The target is the Mettl21d protein from Neoptera: MESGIFTRIFEVETREKSLTLYQQQVGDVSCVVWDAALVLAKYLDHLCQVEGFGDKWLEEKKVLELGAGTGCVGMTAACLGAHVVMTDLESTMPILRKNISMNEEQWRDSGTARAEVLDWESNLDLDFSPDIVLLADCVYYQKSIHPLLNTLEHLCRSSPTTLAILCQEERDTPGQIPVWKEFLVNLMSKFHLEYIPLEKQHPRYSCEDIHLIHLKPLDP

The starting binder is a nanobody, numbered sequentially along its chain: EVQLVESGGGLVQPGGSLRLSCAASGFTFSHYALSWVRQAPGKGLEWVATIRSRLSLTDYVDSVKGRFTISRDNAKKSLYLQMNSLRAEDTAVYYCAAQLLGHFDPDSDDYYRGQGTLVTVSS

All the structures and effects we discuss are model predictions, and none has been checked by experiment.

We begin with G to A at position 102, in the binder's CDR3. Predicted binding is essentially unchanged. The glycine has no steady contact, and alanine's methyl group only grazes target Q25 and V32. Binder H103 gains hydrogen bonds to the target backbone, to no evident benefit, so the starting design remains the running best.

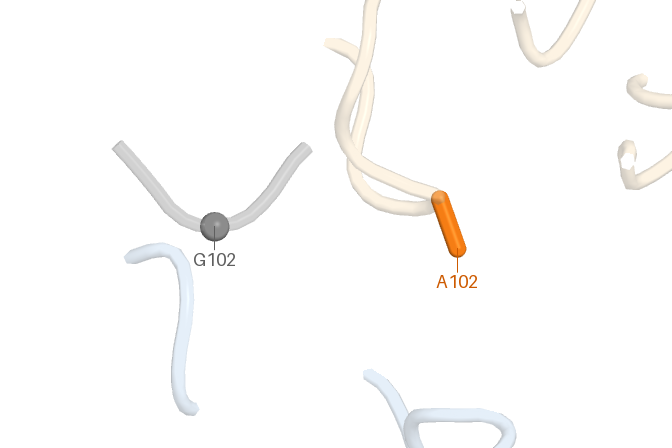
G to A at position 102, with the old residue gray and the new orange; target residues, blue in close-ups, are too distant to be drawn here. Here and below, any dashes link polar atoms that lie close in one sampled model; the text follows the consensus of the predictions, so the two can differ.

Round two combines two CDR2 swaps, R to D at position 54 and L to F at position 57. The pair is predicted to bind worse and is dropped. Binder R54 forms salt bridges with target E169 and D209, while L57 rests against target R8. The variant cannot be placed reliably on the target. Putting an acid beside two acids is a plausible problem, but we cannot separate the two swaps.

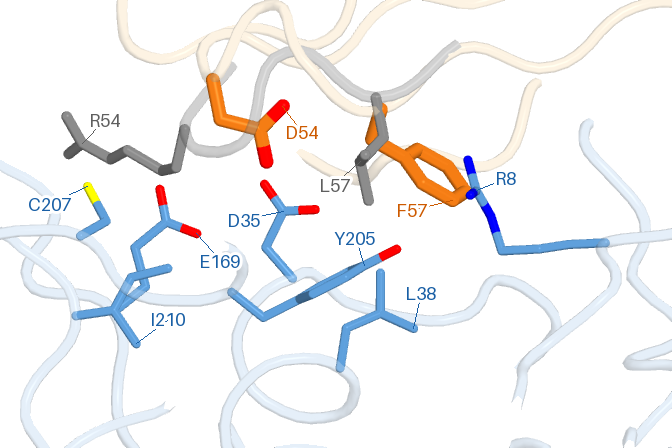
R to D at position 54 and L to F at position 57, overlaid on the earlier pose near target R8, D35, E169 and Y205.

Next comes D to E at position 59, also in CDR2. Predicted binding is reduced, and we keep the aspartate, which lies against target F6 and forms a salt bridge with R8. Glutamate carries the same charge one carbon farther out, so reach may matter, though there is no dependable pose to show it.

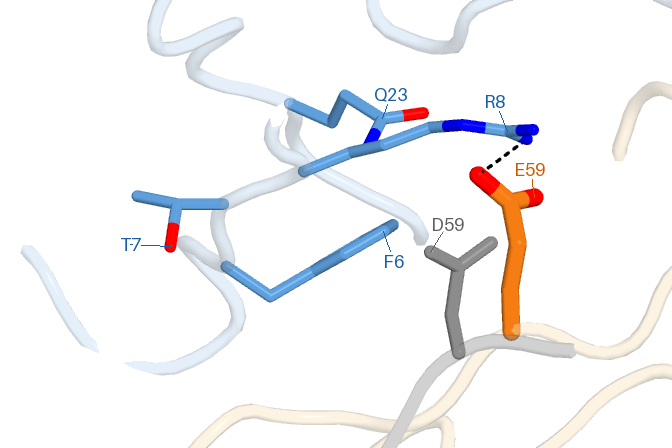
D to E at position 59, beside target F6, T7, R8 and Q23.

Round four makes two CDR3 swaps, G to P at position 102 and P to Y at position 106. This variant is predicted to bind far better and becomes the running best. Neither old residue has a steady contact. Now P102 sits against target W34, D137 and Y140, while Y106 just brushes target G27 and D28.

The pose also shifts: binder A33 and Q99 meet target W34 as binder L101 leaves it, and the backbone of binder L100 hydrogen-bonds to target R171. Proline may stiffen the loop while offering its ring to aromatic neighbours, but this round alone cannot divide the credit.

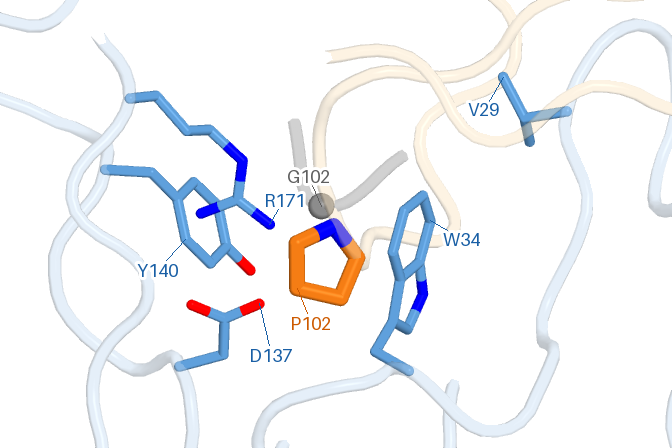
G to P at position 102, among target V29, W34, D137, Y140 and R171.

On that background we try R to S at position 52, in CDR2. Predicted binding is improved, and the swap is carried forward. Arginine touches target D35 and hydrogen-bonds to the backbone of V33, but it also brings a positive charge close to target R8. Serine simply hydrogen-bonds to D35. That bond and the relief of repulsion probably outweigh the losses, which include binder L55's contact with target L38.

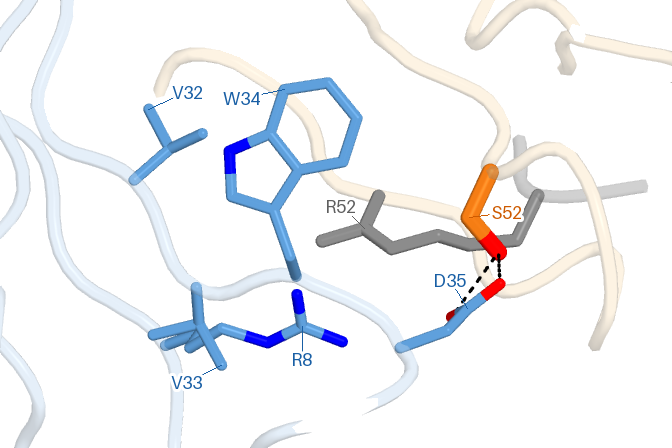
R to S at position 52, with target R8, V33, W34 and D35.

Round six pairs H to R at position 31, in CDR1, with D to Y at position 59. The result is predicted to bind worse, so neither is kept. Position 31 trades packing against target R171, D172 and T173 for salt bridges to D172 and D209. At 59, tyrosine still touches target R8 and reaches V32 and the V33 backbone, but gives up F6 and a hydrogen bond to Q23. Either swap could be responsible; new salt bridges do not guarantee a net gain.

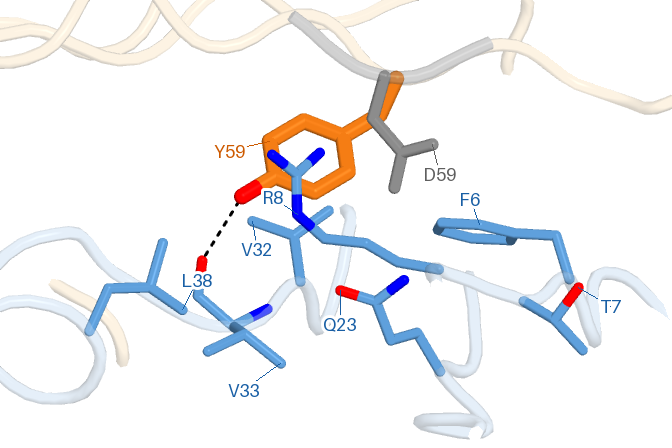
D to Y at position 59, near target F6, R8, Q23, V32 and V33.

Now take S to R at position 53, in CDR2. Predicted binding is sharply reduced, and serine stays. Serine hydrogen-bonds to target E169, whereas arginine makes a salt bridge there and bonds to the backbone of E170. However, its charge lands near target R171. Repulsion, perhaps with crowding, may cost more than those bonds return.

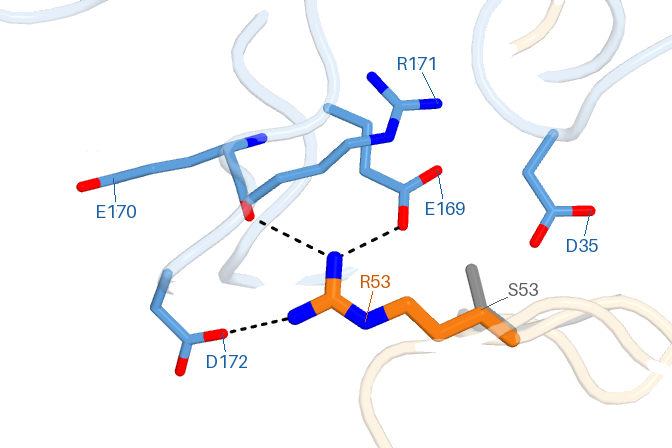
S to R at position 53, alongside target E169, E170 and R171.

Round eight is L to T at position 57. It is predicted to bind better, giving us a new running best. Leucine at this stage leans on target Y205; threonine instead hydrogen-bonds to target R8 and touches L38. Its hydroxyl and methyl groups seem suited to this partly polar, partly greasy patch. Elsewhere, binder L55 regains target L38, and binder R54 and H103 gain hydrogen bonds to the target's E170 backbone and Y141, respectively.

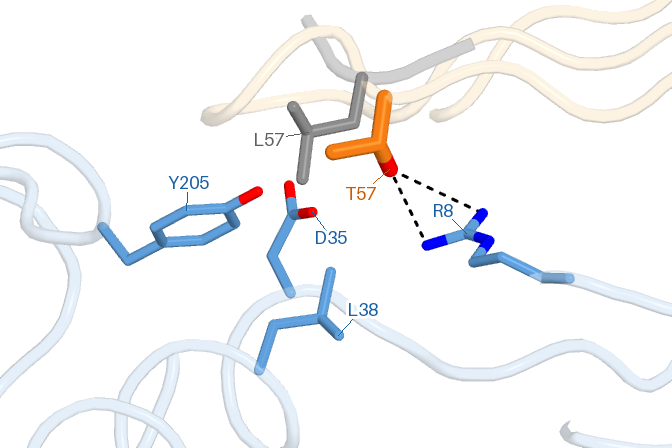
L to T at position 57, with target R8, D35, L38 and Y205.

Staying in CDR2, we swap L to I at position 55. This variant is predicted to bind far worse and is set aside. Both isomers contact target D35, L38 and Y205 and hydrogen-bond to D35 through their backbone, so the local contacts do not explain the drop. Farther away, contacts are both gained and lost, with binder H31 giving up target R171 and a bond to the D172 backbone.

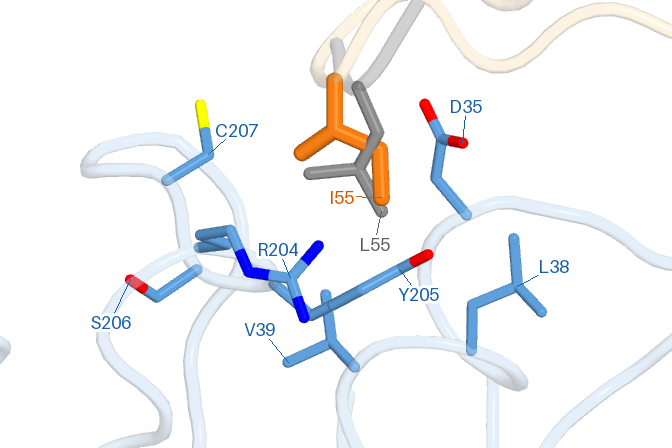
L to I at position 55, among target D35, L38, V39 and Y205.

In round ten the swap is Q to D at position 99, in CDR3. Predicted binding is reduced, so glutamine remains. It lies against target W34, while the shorter, charged aspartate finds no lasting partner. The pose shifts, and although binder L101 picks up W34, binder A33 loses it and L100 loses its bond to target R171. Glutamine may help seat the binder around that tryptophan.

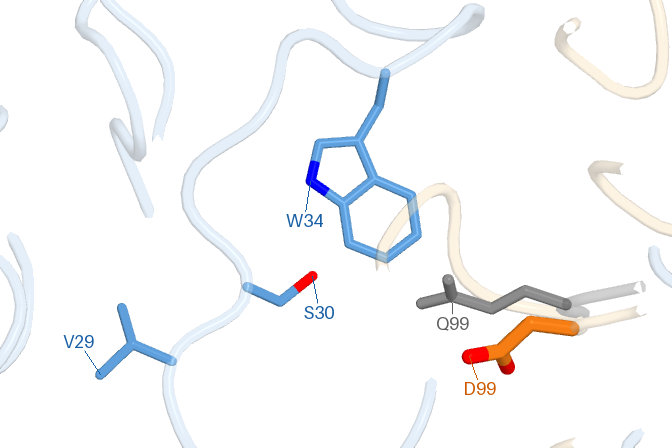
Q to D at position 99, near target V29, S30 and W34.

We return to CDR2 for S to I at position 52. Predicted binding is greatly reduced, and the running best stands. Isoleucine touches target D35 but cannot make serine's hydrogen bond, and the bonds that binder R54 and H103 gained in round eight disappear. Taken with the arginine result, this suggests that the site favors a small polar side chain.

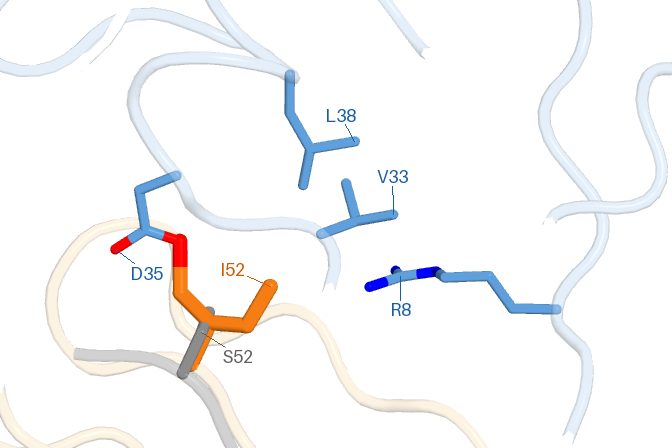
S to I at position 52, beside target R8, V33, D35 and L38.

Round twelve tries R to N at position 54. The variant is predicted to bind far worse, so arginine is retained. Asparagine still touches target C207 and I210 and hydrogen-bonds to E169. Being short and neutral, however, it loses the salt bridges to E169 and D209, which is the likely cost.

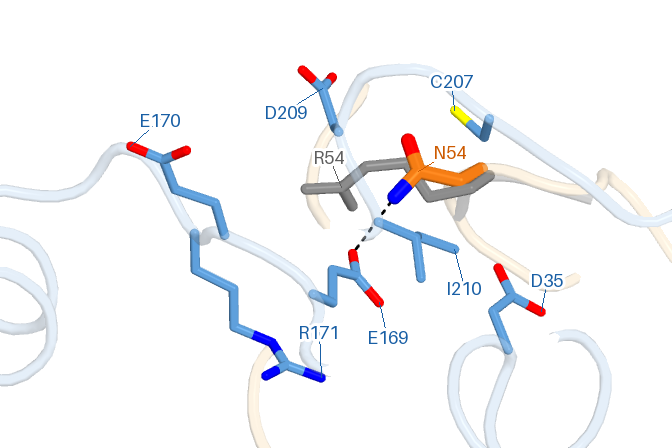
R to N at position 54, with target E169, C207, D209 and I210.

Then we try R to L at position 54. Predicted binding is again much reduced, and the swap is discarded. Leucine preserves the packing against target E169, C207, D209 and I210, but loses both salt bridges and the hydrogen bond to the E170 backbone. Since neither a polar nor a greasy neutral residue substitutes, the positive charge appears to matter.

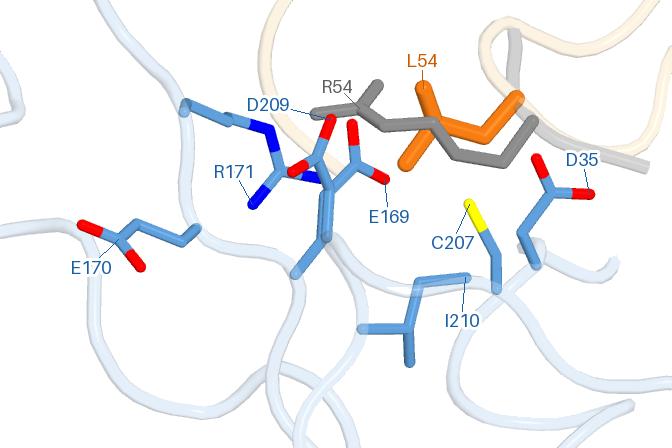
R to L at position 54, with target E169, E170, C207, D209 and I210.

Round fourteen is P to G at position 102. The variant is predicted to bind worse, and proline stays. Its ring nestles against target W34 and Y140, whereas glycine scarcely reaches W34, and binder Q99 loses that tryptophan too. Because binder Y106 remains in place, this comparison shows a predicted contribution from the proline itself.

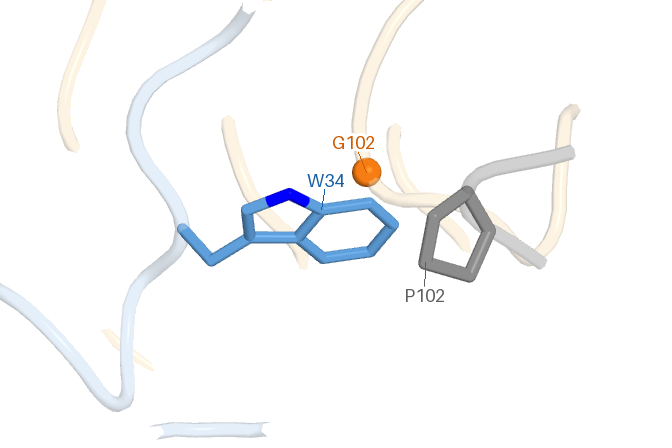
P to G at position 102, with the old binder overlaid on the new pose beside target W34.

The best design overall is the one from round eight: EVQLVESGGGLVQPGGSLRLSCAASGFTFSHYALSWVRQAPGKGLEWVATISSRLSTTDYVDSVKGRFTISRDNAKKSLYLQMNSLRAEDTAVYYCAAQLLPHFDYDSDDYYRGQGTLVTVSS

It carries R to S at position 52, L to T at position 57, G to P at position 102 and P to Y at position 106. It is predicted to bind far better than the start, with a confidently modelled interface.

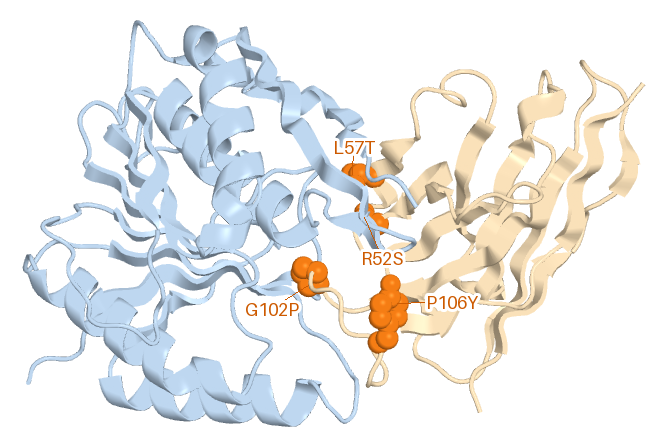
The whole final complex, with the target pale blue, the binder pale orange and side chains that differ from the start as orange spheres.

So what does this target want from a binder? In CDR2, the predictions favor arginine at 54 to bridge target E169 and D209, and small hydroxyl residues at 52, 53 and 57 to hydrogen-bond with target D35, E169 and R8. They prefer leucine at 55, against target L38 and Y205, and aspartate at 59, beside target R8. In CDR3, they favor glutamine at 99 and proline at 102 around target W34. Binder Y106 hydrogen-bonds to target D28, though its own contribution is never isolated.

The predictions argue against arginine at 52 or 53, close to the target's own arginines, against a greasy side chain at 52, and against removing the positive charge at 54. Even conservative swaps deserve caution, since isoleucine at 55 and glutamate at 59 both reduce predicted binding.